The target was an ABC transporter Uup C-terminal domain-containing protein from Anaerolineae, possibly a single domain of it: MADKSSDSYDKVRLYRELVLKYEEIDAEIDALIMAVSGAPDKLSSTERDRYRELARRRDELQNEMRWLEQQLMGEDDPDKTE

The starting design was a 75-residue minibinder: QQARSQDDKETALRELQQAFDRIRRAAEEVAAEIARLKAPPQPPAEIALKERRLARLARLASRLLWLYRRFRRRL

This is the structural model for those sequences.
């Protein structure tokens, strides 16, 4: 019981950190694509590589957040479908 | 042990509230940007990009708020 409470606080803090990192990466992707007027097919080869790296990091963070959500929210998760 | 656990709960709740506030502000800025892009019509791609970002930010804010409410009840 006490171990679970301490674990929950650590998981909540980690989740907060992941959310803030996710938003930072999302903002960077937005800025990258806005620089080409919203047309990602106009990104240079270097910019496209950067975009792919950022998108992969964003996906990884999303997966980590979903794992923590399962641990913290369980079956009450409103985003859990089907 | 109990005092430490209560301090940890208060810290976690404050951090969740601060994160929610940051995400909410980002979402408000994107919503304002969408409004500006729509006033003199802009290419649909820019509007679509911003609308997808707004949706992601709204989801993050919703997750933080829901976790805050649940954490407050349980912890």
């Amino acid at each position: 019981m006490a171990d679970k409470s301490s674990d929950s606080y650590d998981k909540v803090r980690l989740y907060r950190e992941l959310v803030l990192k996710y938003e930072e990466i999302d903002a960077e992707i937005d800025a990258l694509i806005m620089a080409v007027s919203g047309a990602p097919d106009k990104l240079s080869s270097t910019e496209r590589d950067r975009y792919r790296e950022l998108a992969r990091r964003r996906d990884e963070l999303q997966n980590e957040m979903r794992w923590l959500e399962q641990q913290l929210m369980g079956e009450d998760d409103p985003d859990k479908t089907e | 042990q109990q005092a430490r656990s209560q301090d940890d709960k208060e810290t976690a709740l404050r951090e969740l509230q601060q994160a929610f506030d940051r995400i909410r502000r980002a979402a408000e800025e994107v919503a304002a940007e969408i409004a500006r892009l729509k006033a003199p019509p802009q290419p649909p791609a820019e509007i679509a990009l911003k609308e997808r970002r707004l949706a992601r930010l709204a989801r993050l804010a919703s997750r933080l708020l829901w976790l805050y409410r649940r954490f407050r009840r349980r912890l």

The site lay mostly along the target's helices. At one end, target Tyr9, Val12, Tyr15, Val19 and Leu20 offered a hydrophobic surface beside Arg13 and Arg16. An acidic stretch of Glu23, Asp26 and Asp30 led on to Ile33 and Met34, while Met65, Glu69, Leu72 and Met73 formed one flank. The binder laid two helices across this surface. All structures and changes in binding described here were predicted by computation, and none was measured.

Each design was made from, and compared with, the best design so far. Its edits were carried forward only if it improved on that design.

## Design 1: R63G/R70F

For R63G/R70F, the predicted outcome was essentially no change in affinity. On binder helix 2, Gly63 gave up a salt bridge to target Glu69. Phe70 rested against target Leu72, replacing a hydrogen bond to that residue's backbone and a salt bridge to target Asp76. Either these charge pairs contributed little, or new packing offset their loss.

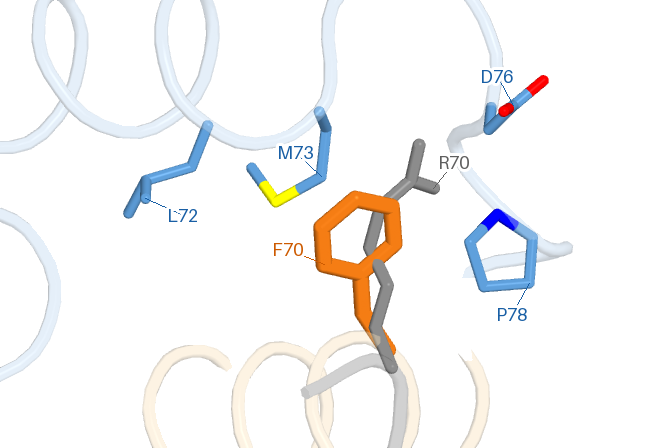
R70F is shown with target Leu72, Met73 and Asp76, the old side chain in gray, the new one in orange and target residues in blue. Throughout, dashed lines are the polar contacts of just the one model drawn; some don't hold up in repeat predictions, and the text doesn't count them.

## Design 2: R59M/W66A

The R59M/W66A form was predicted to grip the target about as tightly. Binder Ala66 lost nearly all the tryptophan's contact with target Met73, Asp77 and Pro78, while Met59 reached target Tyr22 from a previously unengaged position. The large ring appeared dispensable, at least alongside that methionine.

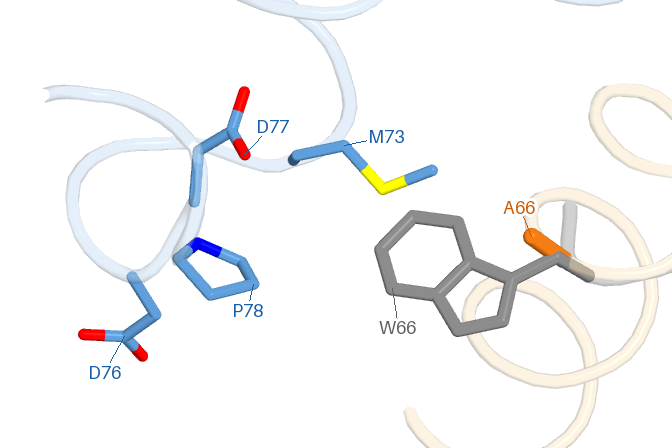
W66A is shown with target Met73, Asp77 and Pro78.

## Design 3: A19P/I23V/R63S

The A19P/I23V/R63S variant was expected to bind worse. Binder Pro19 shifted from target Leu20 to Arg16 and Val19, and the smaller Val23 only grazed target Val19. Binder Ser63 held target Glu69 by a hydrogen bond in place of a salt bridge. Since glycine at 63 had been tolerated, proline strain and thinner packing in helix 1 seemed the likelier causes.

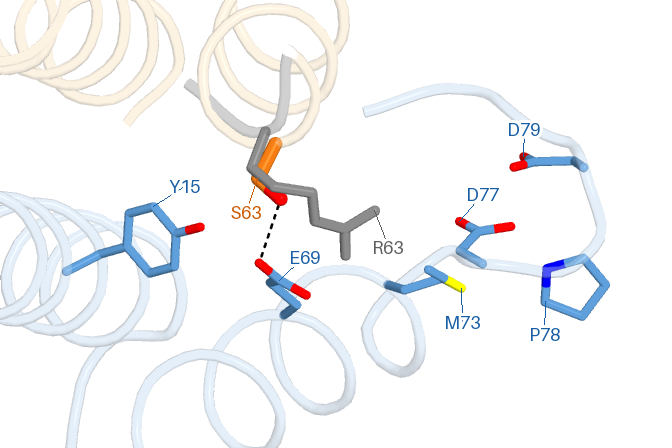
R63S is shown with target Tyr15, Glu69 and Met73.

## Design 4: E46P/L60M

For E46P/L60M, the prediction was a loss of affinity. Binder Met60 kept the leucine's partners, target Val19, Tyr22 and Met65. Near the start of helix 2, Pro46 kept target Met34 but lost Ser37, and binder Leu49 left target Ile33 and Met34. Proline may have repositioned this end of the helix, although neither edit was tested alone.

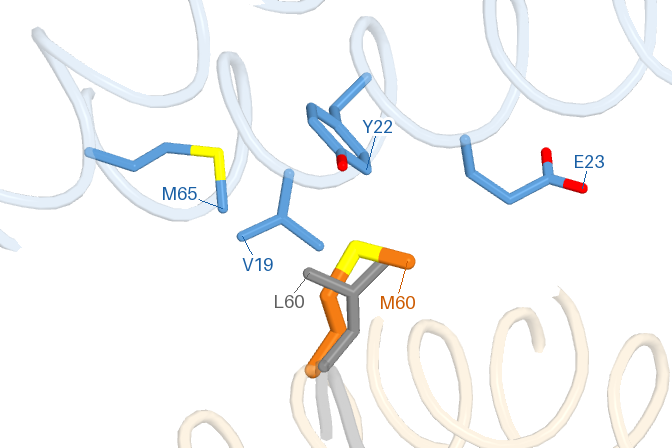
L60M is shown with target Val19, Tyr22 and Met65.

## Design 5: R53G/F71L

The R53G/F71L form had a weaker predicted grip. Binder Arg53 had formed salt bridges with target Glu23 and Asp26, which glycine could not replace. Binder Leu71 kept target Tyr9 but lost Val12. Removing a positive charge from the acidic stretch was a plausible cost, as was putting flexible glycine in a helix.

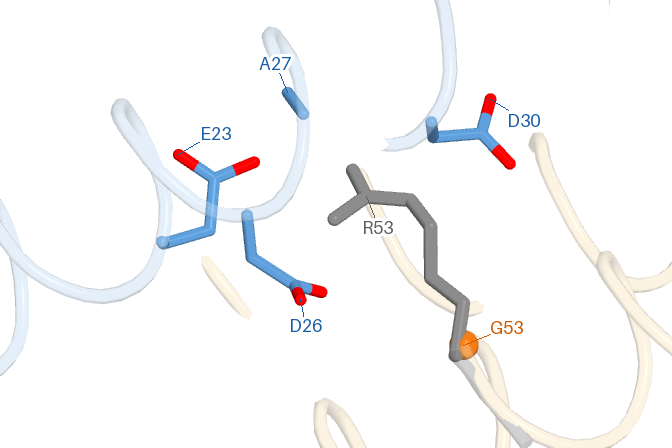
R53G is shown with target Glu23, Asp26, Ala27 and Asp30.

## Design 6: L49F/R53S/R63H

The L49F/R53S/R63H variant was predicted to bind far worse. It could not be placed on the target with confidence, so its contacts were unknown. The edits removed the arginines paired with target Glu23, Asp26 and Glu69 and added bulk where binder Leu49 had met target Ile33 and Met34. Losing Arg53 was again a suspect.

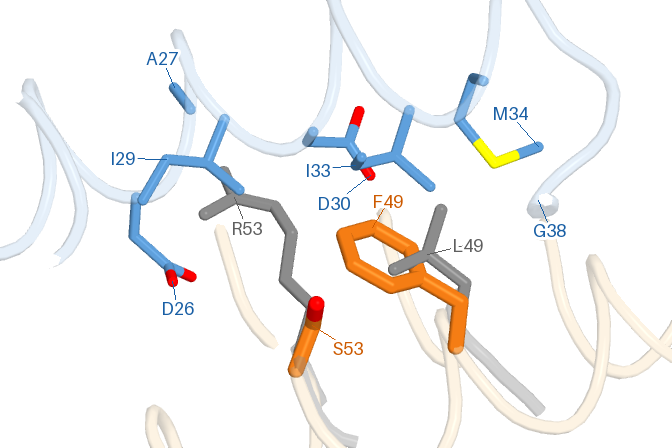
L49F/R53S is shown with target Asp26, Asp30, Ile33 and Met34.

## Design 7: D8Y/I23F/R70N

For D8Y/I23F/R70N, the computed outcome was a large loss of affinity. Binder Tyr8 added target Ser6 to its Tyr9 contact, and Phe23 added target Leu20 to Val19 and Glu23. Binder Asn70 lost the links to target Leu72 and Asp76. Contacts also fell away at the start of helix 2, suggesting that the bulky ring at 23 may have altered how the binder sat.

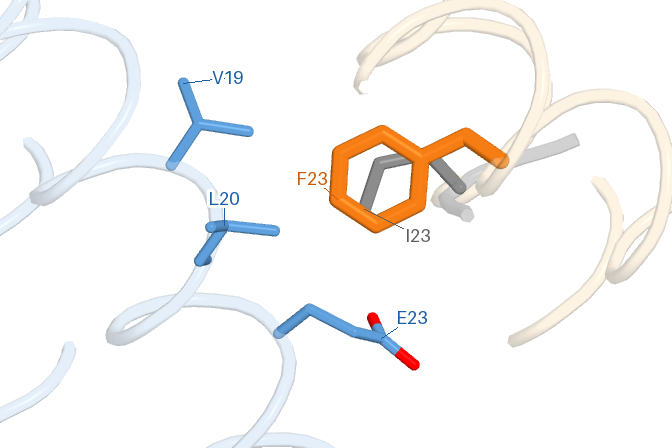
I23F is shown with target Val19, Leu20 and Glu23.

## Design 8: D8E/E33S

The D8E/E33S form was modelled as holding the target about as tightly. On binder helix 1, Glu8 lost the aspartate's contact with target Tyr9, and position 33 had no lasting partner before or after. Neither original side chain seemed to contribute much.

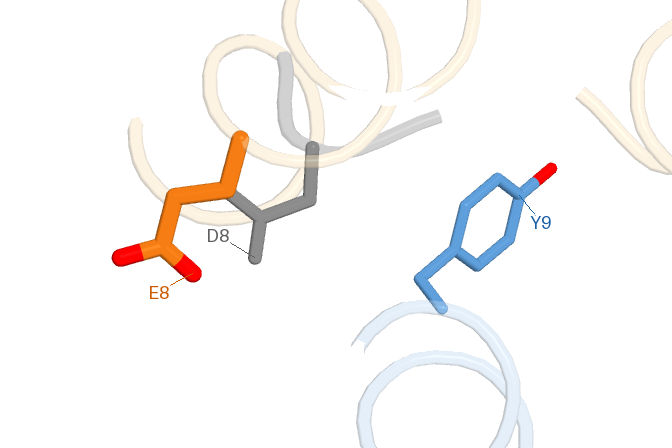
D8E is shown with target Tyr9.

## Design 9: E33I/R53L

The E33I/R53L variant was expected to bind far worse, and no reliable bound arrangement emerged. Binder position 33 had been outside the interface and had accepted serine, which pointed toward R53L. Leucine offered nothing to pair with the charges of target Glu23 and Asp26, though an effect of binder Ile33 could not be excluded.

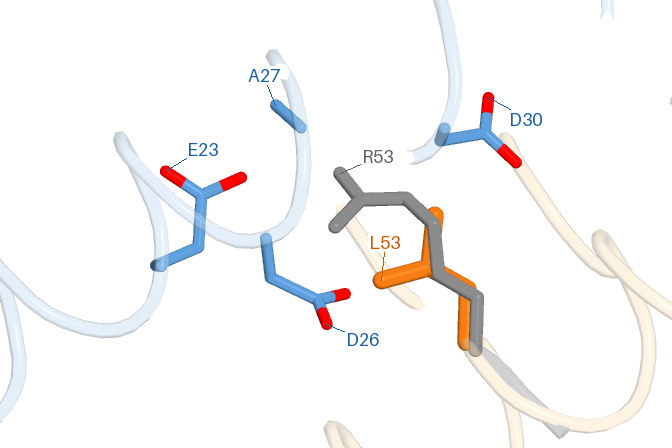
R53L, laid onto the earlier design's pose, is shown with target Glu23, Asp26 and Asp30.

## Design 10: L60I/R63Y

For L60I/R63Y, predicted affinity fell sharply. Binder Ile60 still met target Val19, Tyr22 and Met65. Tyr63 traded the salt bridge to target Glu69 for a hydrogen bond to its backbone, and lay against target Tyr15 and Met73. These contacts did not explain so large a loss. Isoleucine's branching near the backbone, or tyrosine's bulk, may have fitted poorly.

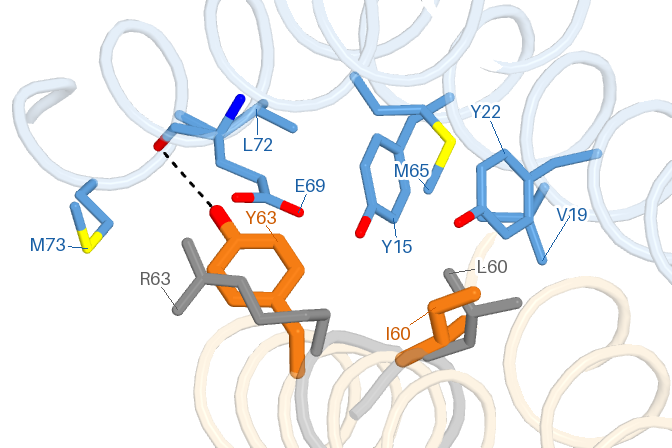
L60I/R63Y is shown with target Tyr15, Val19, Tyr22, Met65, Glu69 and Met73.

## Design 11: Q1E/K9S/L67E

The Q1E/K9S/L67E form was predicted to grip far less tightly. Binder position 1 stayed clear of the target, and Ser9 lost target Tyr9. Binder Leu67 had nestled against target Tyr15 and Leu72, whereas glutamate kept only Tyr15, and binder Leu60 and Leu64 also lost packing. The likeliest cost was placing a charge in a hydrophobic patch.

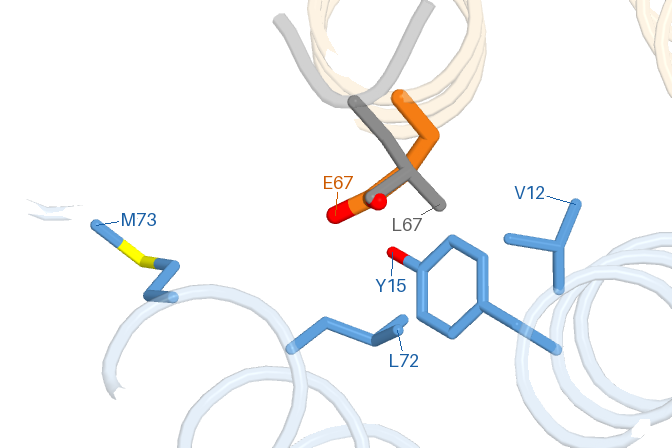
L67E is shown with target Val12, Tyr15 and Leu72.

## Design 12: A19Q/L75Y

The A19Q/L75Y variant bound worse in the prediction. Binder Gln19 met target Arg16 instead of Leu20, while terminal position 75 remained unengaged. Binder Arg56 and Leu60 lost target Tyr22 and Val19, respectively. Together with the earlier proline result, this hinted that small, helix-friendly alanine suited position 19.

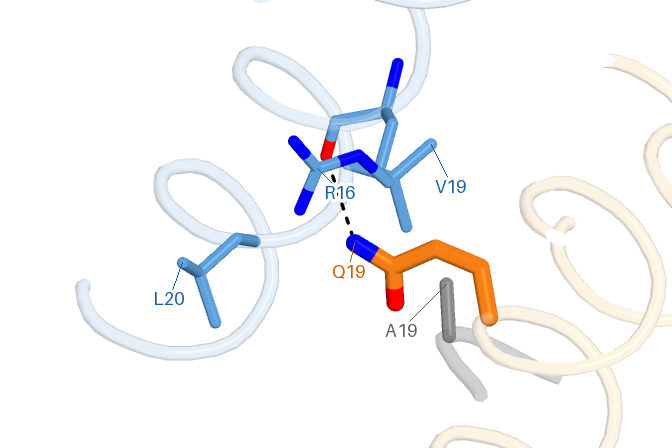
A19Q is shown with target Arg16, Val19 and Leu20.

## Design 13: A12I/F71I

For A12I/F71I, the predicted outcome was a gain of affinity, and it replaced the start as the best design so far. Binder Ala12 had only brushed target Val12, but isoleucine reached from helix 1 to target Tyr9 and Arg13. On helix 2, Ile71 kept target Val12 and released Tyr9. Fuller hydrophobic packing at 12 plausibly helped, though the two edits were not separated.

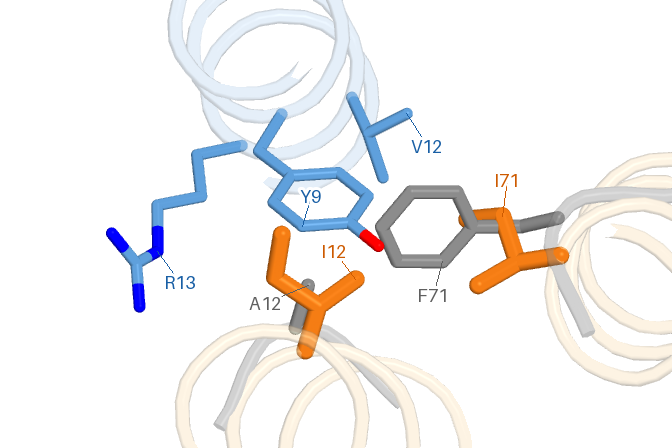
A12I/F71I is shown with target Tyr9, Val12 and Arg13.

## Design 14: K50H/R53I/R70Q

The K50H/R53I/R70Q form had a far weaker computed grip, and its placement was too uncertain to give contacts. The replaced residues had made salt bridges from binder Lys50 to target Asp30, Arg53 to target Glu23 and Asp26, and Arg70 to target Asp76. Stripping positive charge opposite the acidic stretch was the probable problem.

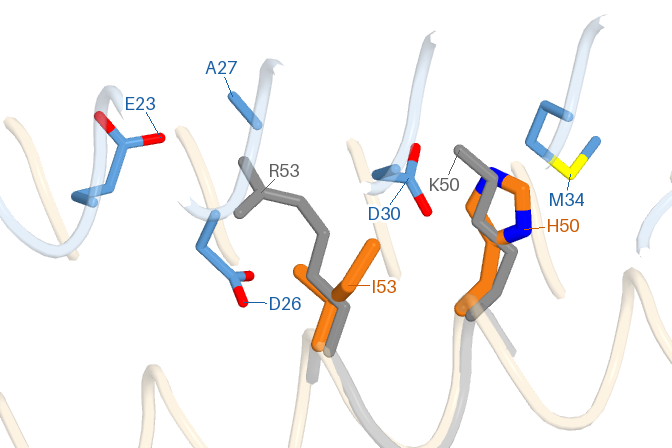
K50H/R53I, laid onto the earlier design's pose, is shown with target Glu23, Asp26, Asp30 and Met34.

## Design 15: E46V/L49Q/R70L

The E46V/L49Q/R70L variant was predicted to bind better and became the best design so far, with A12I/F71I retained. Binder Val46 kept target Met34 and Ser37 while shedding a negative charge near the acidic stretch. Gln49 stayed against target Ile33, left Met34 and formed a hydrogen bond to target Asp30. Binder Leu70 merely skimmed target Leu72 and lost the salt bridge to target Asp76. Better matching at 46 and 49 may have driven the gain, but no edit could be credited alone.

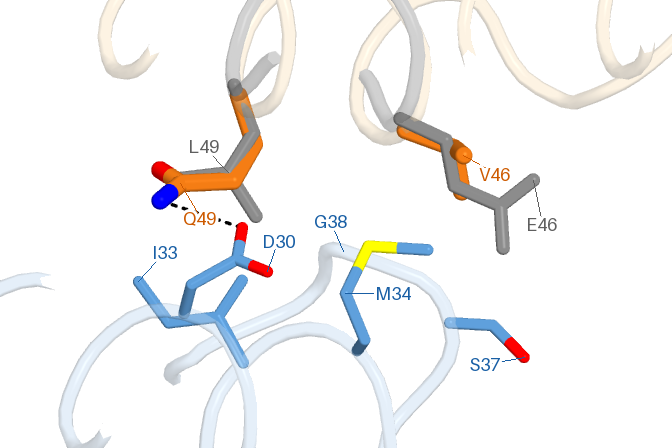
E46V/L49Q is shown with target Asp30, Ile33, Met34 and Ser37.

## Design 16: A26K/R53H

For A26K/R53H, predicted affinity was about unchanged, so neither edit was kept. Binder His53 touched target Asp30 but lost the salt bridges to target Glu23 and Asp26. From helix 1, Lys26 paired with target Glu23, which alanine had hardly reached. That replacement charge may explain why losing Arg53 was tolerated here.

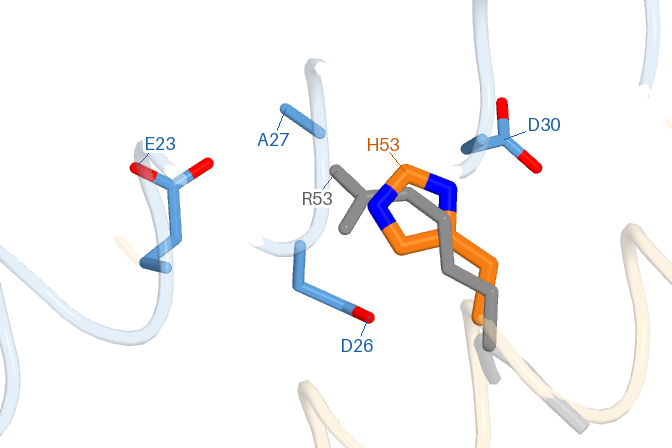
R53H is shown with target Glu23, Asp26 and Asp30.

## Design 17: K9L/E15V/L70F

The K9L/E15V/L70F form was expected to grip less tightly. Binder Leu9 lost target Tyr9, and Phe70 settled against target Met73. Binder Val15 still touched target Arg16 but lost the backbone hydrogen bond with it and the salt bridge to target Arg13. Since phenylalanine at 70 had been tolerated earlier, the helix 1 edits seemed more likely responsible.

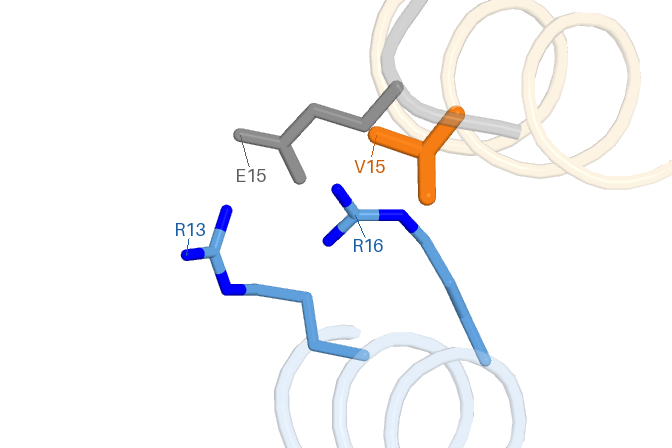
E15V is shown with target Arg13 and Arg16.

## The final design

The best overall was Design 15, which carried A12I/E46V/L49Q/R70L/I71 from F71I and was predicted to bind far better than the start: QQARSQDDKETILRELQQAFDRIRRAAEEVAAEIARLKAPPQPPAVIAQKERRLARLARLASRLLWLYRLIRRRL

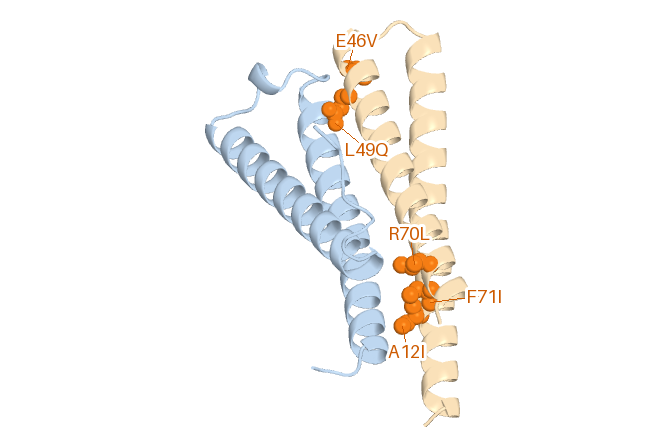
The final complex is shown with the target in pale blue, the binder in pale orange and side chains that differ from the start as orange spheres.

## What the target wanted

The predictions favored positive charge opposite target Glu23, Asp26 and Asp30, supplied by binder Lys50, Arg53 and Arg56. Every design that replaced Arg53 fared worse, except the one pairing histidine there with a new Lys26. Nearby, they favored uncharged binder Val46 together with hydrogen-bonding Gln49.

Against target Tyr9, Val12, Tyr15, Val19 and Tyr22, they favored aliphatic binder side chains: isoleucine at 12, 23 and 71, and leucine at 60, 64 and 67. Binder Glu15 complemented target Arg13 at the edge of this patch. Binder Asp8, Arg63, Trp66 and Arg70 could each be replaced in at least one combination without a predicted loss.

Because edits always came in groups, the cautions remained inferences. The predictions favored avoiding helical prolines, a negative charge at 67, extra bulk at 19 or 23, substitutes for Leu60 and, most consistently, removal of the charge at 53 with nothing to replace it.